# Residue replacements in a nanobody designed against a large polyvalent protein-associated domain-containing protein

The target was a large polyvalent protein-associated domain-containing protein.

Target sequence: MSKEANEVVLCVSNAYQKKFYLNENFNGLPQSIRDELKIMCVIYTEDIGGVLELVYDEAGNLELRTSCKEGDFCYDEIGSVLKIKQLRNEKRELLEALEMYYKVLYLGEGLEALDEEEKDE

Starting nanobody (VHH), numbered sequentially along the chain: EVQLVESGGGVVQPGGSLRLSCAASGFTIEISLMSWVRQAPGKGPEWVSRIFTLADVTYYADSVKGRFTISRDNSKNTLYLQMNSLRPEDTALYYCARWDLRTGTLLSSSQGTLVTVSS

Predicted structure:
Amino acid sequence: MSKEANEVVLCVSNAYQKKFYLNENFNGLPQSIRDELKIMCVIYTEDIGGVLELVYDEAGNLELRTSCKEGDFCYDEIGSVLKIKQLRNEKRELLEALEMYYKVLYLGEGLEALDEEEKDE
Amino acid sequence: EVQLVESGGGVVQPGGSLRLSCAASGFTIEISLMSWVRQAPGKGPEWVSRIFTLADVTYYADSVKGRFTISRDNSKNTLYLQMNSLRPEDTALYYCARWDLRTGTLLSSSQGTLVTVSS
Repeated sequence: MSKEANEVVLCVSNAYQKKFYLNENFNGLPQSIRDELKIMCVIYTEDIGGVLELVYDEAGNLELRTSCKEGDFCYDEIGSVLKIKQLRNEKRELLEALEMYYKVLYLGEGLEALDEEEKDE
Repeated sequence: EVQLVESGGGVVQPGGSLRLSCAASGFTIEISLMSWVRQAPGKGPEWVSRIFTLADVTYYADSVKGRFTISRDNSKNTLYLQMNSLRPEDTALYYCARWDLRTGTLLSSSQGTLVTVSS
């Protein structure tokens, strides 16, 4: 029920299967950006293992969700949390741009999303 | 490390055209929120145009719609403003600016290039 309504997967990297998947709805992104996204996600799963999933939540915020398969005794849950924090910092501009891309094009926030730049400063 | 360097200003007669360029370094304009801003003598800054490059969404002030076109060349990391049908009231210092996508605050701007429209 909640899957249908409100969340959109952007991409998945799976270290167990050694596969990366980009949701076809985002093939409109420039190739350079799609490549950067793949590299970021695949490097993460090569370093940490498990599965990394980038998902737009109901509000259009981009979440980095990590998991591991049952029985993966070597999976470092604390290292996963620290690495995600590092990625959010290092790739902040890319991740923020991907959030705005979704909000503008898919949620209809175009001019409204840009109106904040007209505040008194 | 972050720089915006503009060029293309000058003196032109009413009805004429100019193309402004803004070369960026230290960041990529492909994923940025960029704008052209102008400041006429004795007046405050006025937003002219902006672009969210990744989504190719543009905005123009009413005073320039149909006459000005914002564009970019991602391979040269350069923003452009094509100004046509120029009027004396377009006379101003023009500069480009980069804005924080999350907060809407100014991150950087160029020094500005003077555009004078007079007969």

All structures and changes in binding were predicted by computation, and none was measured in the laboratory.

## 1. L54F

L54F was evaluated, and the verdict was a large predicted loss. Binder Leu54 had rested against target Leu29, Pro30, Ala97 and Tyr101, whereas the phenylalanine variant could not be placed reliably. This hydrophobic site may have lacked room for a rigid aromatic ring. The starting design remained the parent sequence.

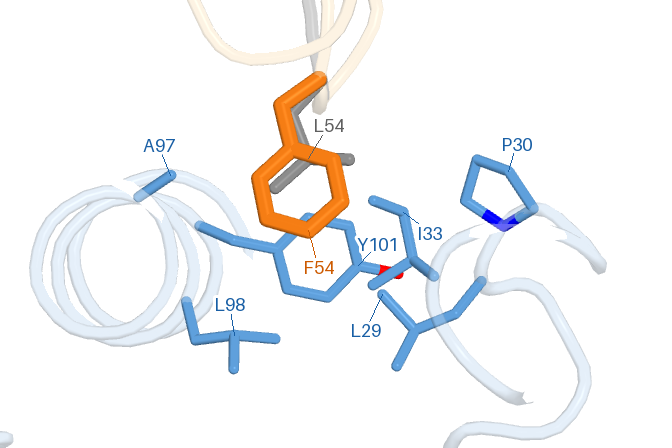
L54F, with the old side chain in gray, the new one in orange and target residues, including Leu29, Pro30, Ala97 and Tyr101, in blue. Only one of the repeated predictions is pictured each time, with dashes for its possible hydrogen bonds; the text counts only contacts that most of the models share.

## 2. I31Y and F52V

The predicted outcome of I31Y with F52V was a large loss of target engagement. Binder Ile31 had contacted target Ile33, Glu93 and Ala97, while binder Phe52 had covered target Ala97, Met100 and Tyr101. The variant had no well-defined binding mode. Crowding at position 31 or lost coverage at 52 could have been responsible, and neither replacement was kept.

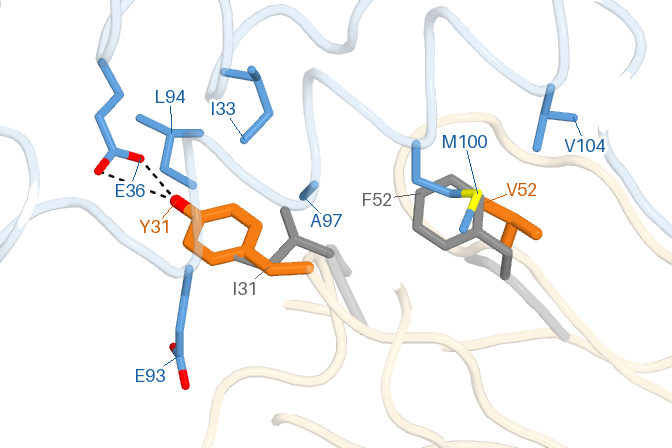
I31Y and F52V, with target residues including Ile33, Glu93, Ala97 and Met100.

## 3. L33H and R50Q

Modeling suggested that L33H with R50Q greatly loosened binding relative to the parent sequence. Binder Leu33 had only grazed target Leu114, but binder Arg50 had formed a salt bridge with target Glu118. No dependable complex emerged for the variant. Removing a positive charge beside the target's acidic tail was a plausible cause, although the new histidine may also have contributed.

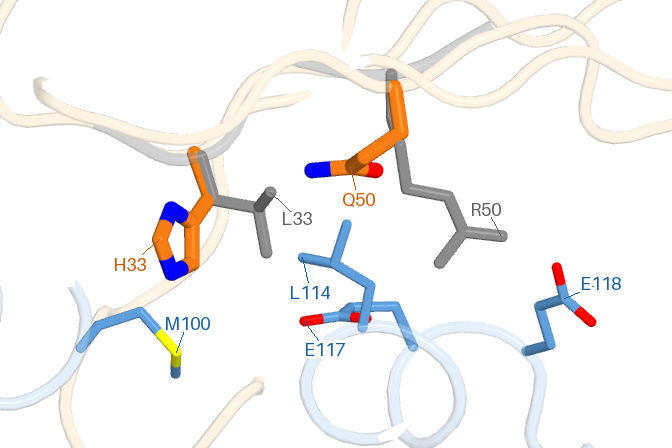
R50Q and L33H, overlaid on the parent's pose, with target Met100, Leu114, Glu117 and Glu118.

## 4. E30I and L106M

Where E30I and L106M were made, predicted affinity climbed. Binder Glu30 had hydrogen-bonded to target Ser32 and touched target Ile33. Isoleucine gave up the hydrogen bond and lay against target Pro30 and Ile33. Nearby, binder Ile31 gained target Leu94, and binder Leu54 gained target Ile33 and Leu98. Binder Leu106 had brushed target Glu121, whereas methionine found no consistent partner.

The contacts suggested a more continuous nonpolar patch around binder position 30, though neither replacement was tested alone. Both entered the parent sequence.

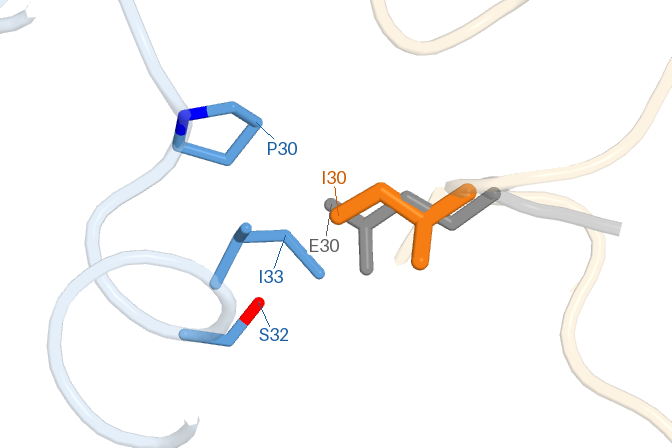
E30I, with target Pro30, Ser32 and Ile33.

## 5. I31V

The verdict on I31V was a predicted loss. Binder Ile31 had reached target Ile33, Glu93, Leu94 and Ala97, of which valine retained only Ala97. Elsewhere, binder Arg102 gained contact with target Glu96, and binder Val57 lost its hold on target Val104. One carbon smaller, valine appeared too short to span the site, so isoleucine was retained.

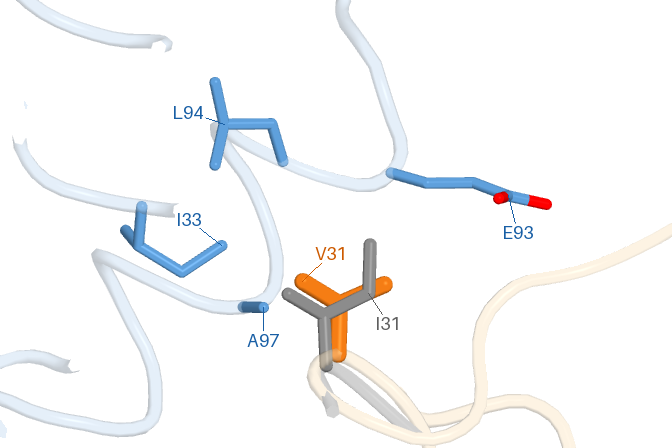
I31V, with target Ile33, Glu93, Leu94 and Ala97.

## 6. R50H

The computed outcome of R50H was a large loss of engagement. In the parent sequence, binder Arg50 now formed its salt bridge with target Asp115, while the histidine variant had no reliable placement. Like the glutamine in step 3, histidine is shorter than arginine and largely uncharged at neutral pH. Reach, positive charge or both therefore seemed important, and arginine stayed.

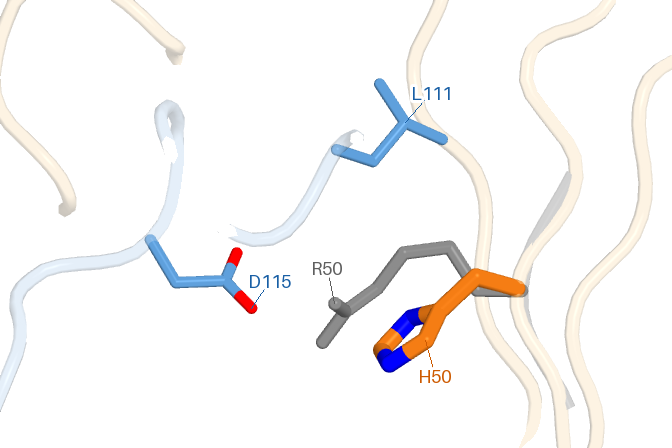
R50H, overlaid on the parent's pose, with target Leu111 and Asp115.

## 7. L54Y and Y59L

Modeling indicated that L54Y with Y59L bound far more weakly than the parent sequence. Binder Leu54 had nestled among target Leu29, Pro30, Ile33, Ala97, Leu98 and Tyr101. Binder Tyr59 had leaned on target Leu111 and hydrogen-bonded to its backbone. The variant's position was uncertain, and it was discarded. As in step 1, a ring at position 54 may have fitted poorly, but leucine at 59 also removed a hydrogen-bonding hydroxyl.

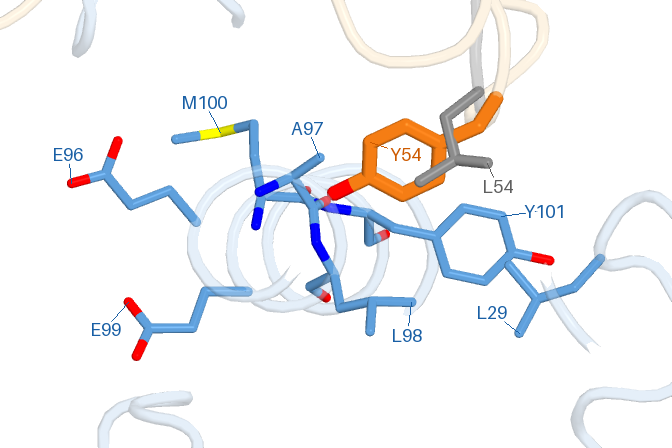
L54Y, overlaid on the parent's pose, with target residues including Leu29, Ala97, Leu98 and Tyr101.

## 8. R98T

With R98T, predicted affinity slipped. Binder Arg98 had formed a salt bridge with target Glu93, whereas the short, neutral threonine made no lasting contact. Binder Ile30 also lost target Pro30, and binder Ile31 lost target Leu94. The charge pair may thus have steadied the neighboring hydrophobic patch, and arginine was kept.

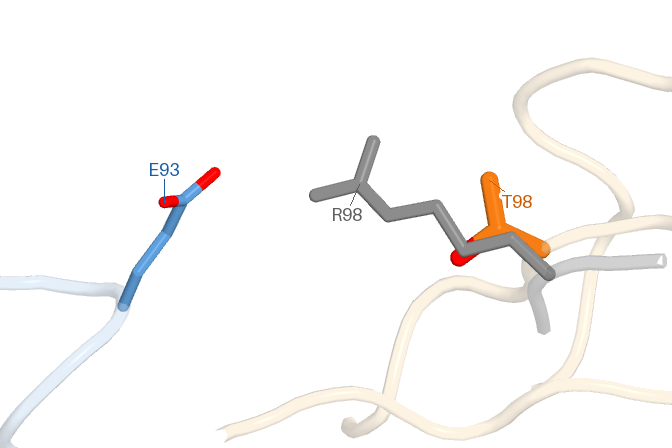
R98T, with target Glu93.

## 9. T28R

T28R was assessed, and the verdict was a predicted gain. Binder Thr28 had no persistent partner, but arginine reached target Glu36 and formed a salt bridge. A long, positive side chain apparently suited this acidic spot well enough to outweigh a lost contact between binder Ile31 and target Ile33. T28R joined the parent sequence.

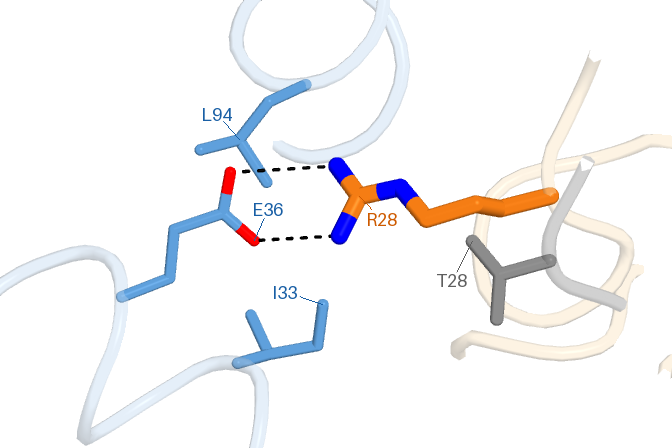
T28R, with target Ile33, Glu36 and Leu94.

## 10. R102K

The predicted outcome of R102K was essentially no change in engagement. Binder Arg102 had lain against target Glu96 and formed a salt bridge with it. Lysine still touched that residue but paired its charge with target Glu99. One salt bridge seemed to substitute for the other, and the parent sequence was unchanged.

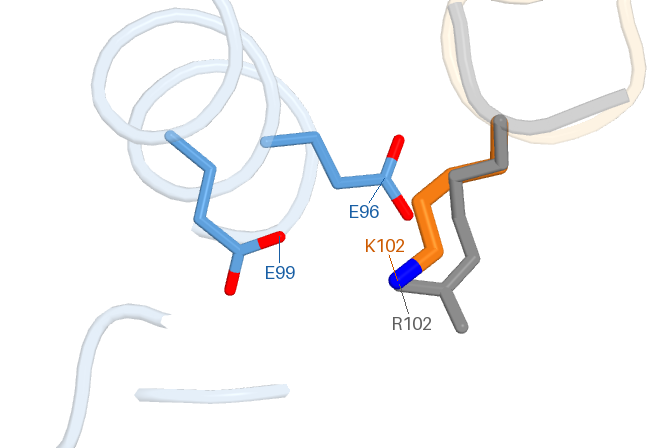
R102K, with target Glu96 and Glu99.

## 11. Y59W and W99Y

The modeled complex suggested that Y59W with W99Y left binding about the same. Tryptophan at binder position 59 preserved contact with target Leu111 and Glu112 but lacked the backbone hydrogen bond. Tyrosine at 99 lost the contact that binder Trp99 had made with target Glu118, and binder Arg50 lost its bridge to target Asp115.

New contacts may have compensated, as binder Leu33, Val57 and Leu101 met target Leu114, Leu111 and Glu96, respectively. The pair was not adopted.

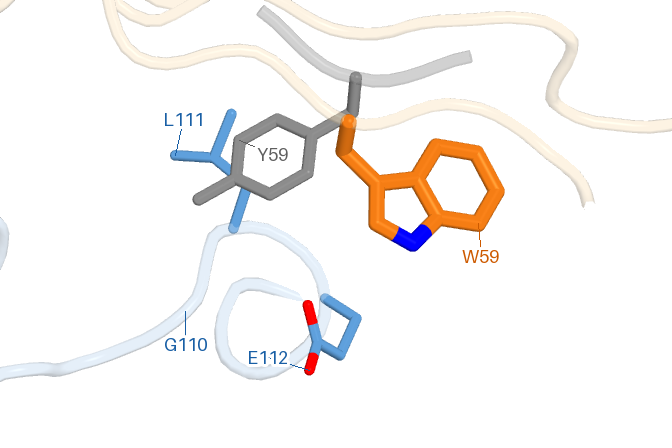
Y59W, with target Gly110, Leu111 and Glu112.

## 12. V57I

Where V57I was made, predicted affinity was preserved. Binder Val57 had only skimmed target Val104 and Leu105, and the larger isoleucine settled against Val104. This firmer contact brought no evident benefit, suggesting that either branched side chain sufficed. Valine was retained.

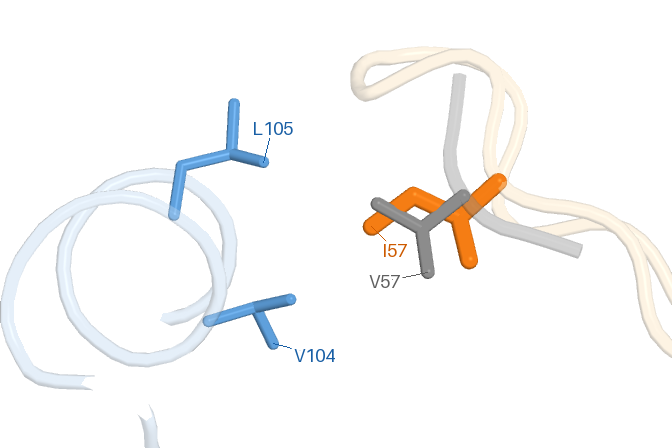
V57I, with target Val104 and Leu105.

## 13. M106I

For M106I, the computed verdict was neutral. Neither methionine nor isoleucine at binder position 106 engaged the target consistently, which probably explained the tolerance. Methionine remained in the parent sequence.

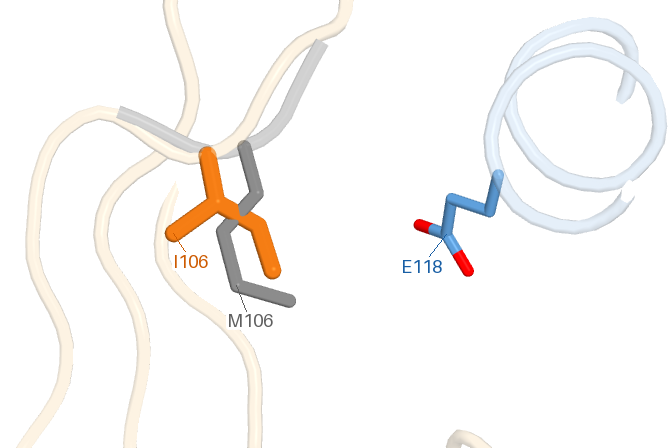
M106I, with target Glu118.

## 14. F52Y and L101Y

The outcome of F52Y with L101Y was a loss of predicted engagement. Binder Phe52 had contacted target Ala97, Met100, Tyr101 and Leu111, and its replacement gave up Ala97 and Tyr101 while adding Leu114. At binder position 101, tyrosine kept target Met100 but likewise traded Ala97 for Leu114. Both larger, more polar side chains seemed to shift from the target helix toward the following loop. Their effects could not be separated, and neither was kept.

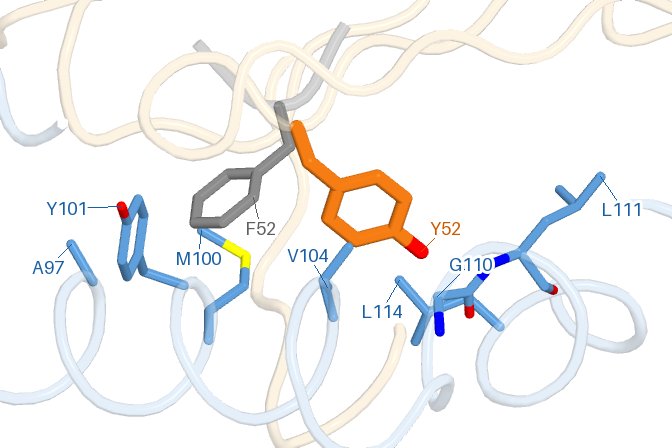
F52Y, with target residues including Ala97, Met100, Tyr101, Leu111 and Leu114.

## 15. I31L and G104L

The modeled complex suggested that I31L with G104L tightened binding. Leucine at binder position 31 kept target Glu93, Leu94 and Ala97 and recovered Ile33. Binder Gly104 had scarcely reached target Leu114, whereas leucine supplied a side chain to cover it. Binder Trp99 also gained target Leu114 and binder Trp47 gained target Glu112, although binder Arg50 lost its bridge to target Asp115.

Better hydrophobic packing at either site could have produced the gain. Both replacements were carried forward.

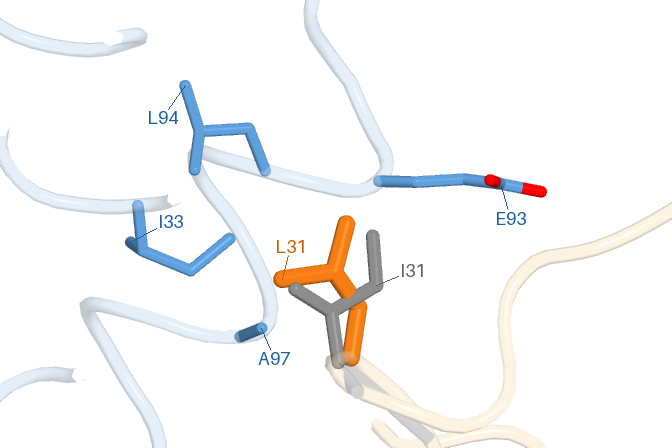
I31L, with target Ile33, Glu93, Leu94 and Ala97.

## 16. A55G

With A55G, expected affinity fell. The methyl group of binder Ala55 had sat against target Tyr101 and Leu105, which glycine hardly reached. Binder Leu31, Leu33 and Trp47 also lost target Ile33, Leu111 and Glu112, respectively. The missing methyl group, perhaps with added loop flexibility, may have loosened the wider interface. Alanine stayed.

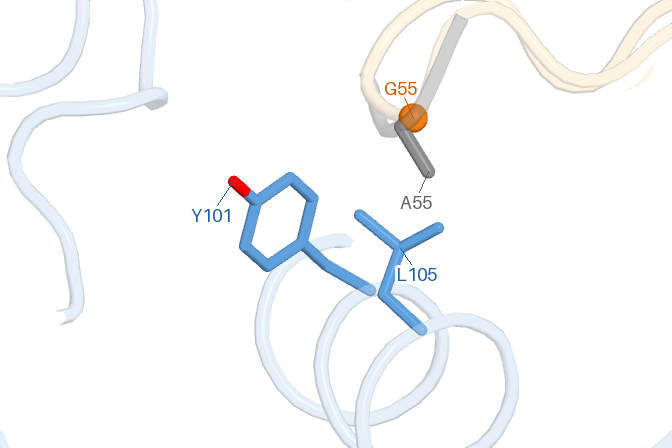
A55G, with target Tyr101 and Leu105.

## 17. I30E and M106L

I30E and M106L, which reversed step 4, were evaluated together, and the verdict was a large predicted loss. Binder Glu30 regained the hydrogen bond to target Ser32 and kept Ile33 but lost Pro30. Binder position 106 still had no stable partner. The contacts of binder Leu31, Leu33 and Trp47 lost in step 16 disappeared again, while binder Leu33, Phe52 and Thr53 gained target Leu114, Val104 and Met100, respectively.

Given the tolerance at position 106 in step 13, position 30 was the likelier cause, although it was not isolated. The reversal was discarded.

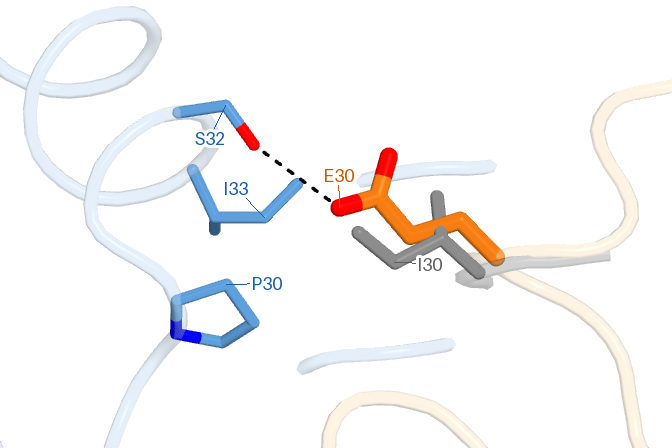
I30E, with target Pro30, Ser32 and Ile33.

## 18. F52L and Y59K

The predicted outcome of F52L with Y59K was a loss of engagement. Leucine at binder position 52 kept target Met100 and added Val104 but lost Ala97, Tyr101 and Leu111. Lysine at 59 still touched target Leu111 and formed a salt bridge with Asp115, giving up the backbone hydrogen bond and contact with Glu112.

Binder Arg50 also bridged to target Asp115 but lost its hydrogen bond to the backbone of Glu112. Binder Trp47 lost target Glu112, and binder Leu101 gained target Glu96. The added charge pairs apparently could not make up for lost aromatic packing and backbone bonds, and neither replacement was kept.

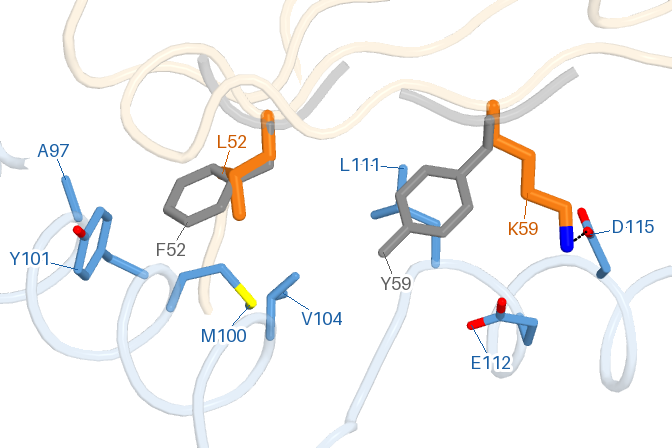
F52L and Y59K, with target residues including Ala97, Met100, Tyr101, Leu111 and Asp115.

## Final design and target preferences

The best design came from step 15 and carried T28R, E30I, I31L, G104L and L106M. Its interface was modeled with confidence, and its predicted binding was far better than that of the starting nanobody.

Final sequence: EVQLVESGGGVVQPGGSLRLSCAASGFRIILSLMSWVRQAPGKGPEWVSRIFTLADVTYYADSVKGRFTISRDNSKNTLYLQMNSLRPEDTALYYCARWDLRTLTMLSSSQGTLVTVSS

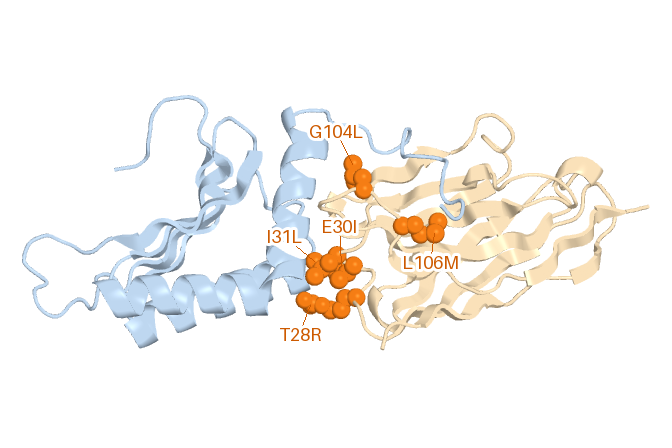
The whole final complex, with the target in pale blue, the binder in pale orange and side chains that differ from the start as orange spheres.

The predictions favored closely fitted aliphatic side chains on the target surface around Pro30, Ile33, Leu94, Ala97 and Tyr101. Binder Ile30, Leu31, Leu54 and Ala55 supplied these, alongside the ring of Phe52. Long, positive side chains suited the nearby acids, with binder Arg28 facing target Glu36, Arg98 facing target Glu93, and either arginine or lysine serving at 102. At the target's Leu111–Leu114 loop, the favored binder had Arg50 for backbone hydrogen bonds, an aromatic residue at 59 and leucine at 104, the last tested only alongside I31L. Binder positions 57 and 106 tolerated conservative changes.

The predictions argued against an aromatic ring at binder position 54, smaller side chains at 31 or 55, and removal of arginine at 50 or 98. With less certainty, because the evidence came from paired replacements, they also disfavored glutamate at 30, tyrosine at 31, nonaromatic residues at 59 and replacement of Phe52.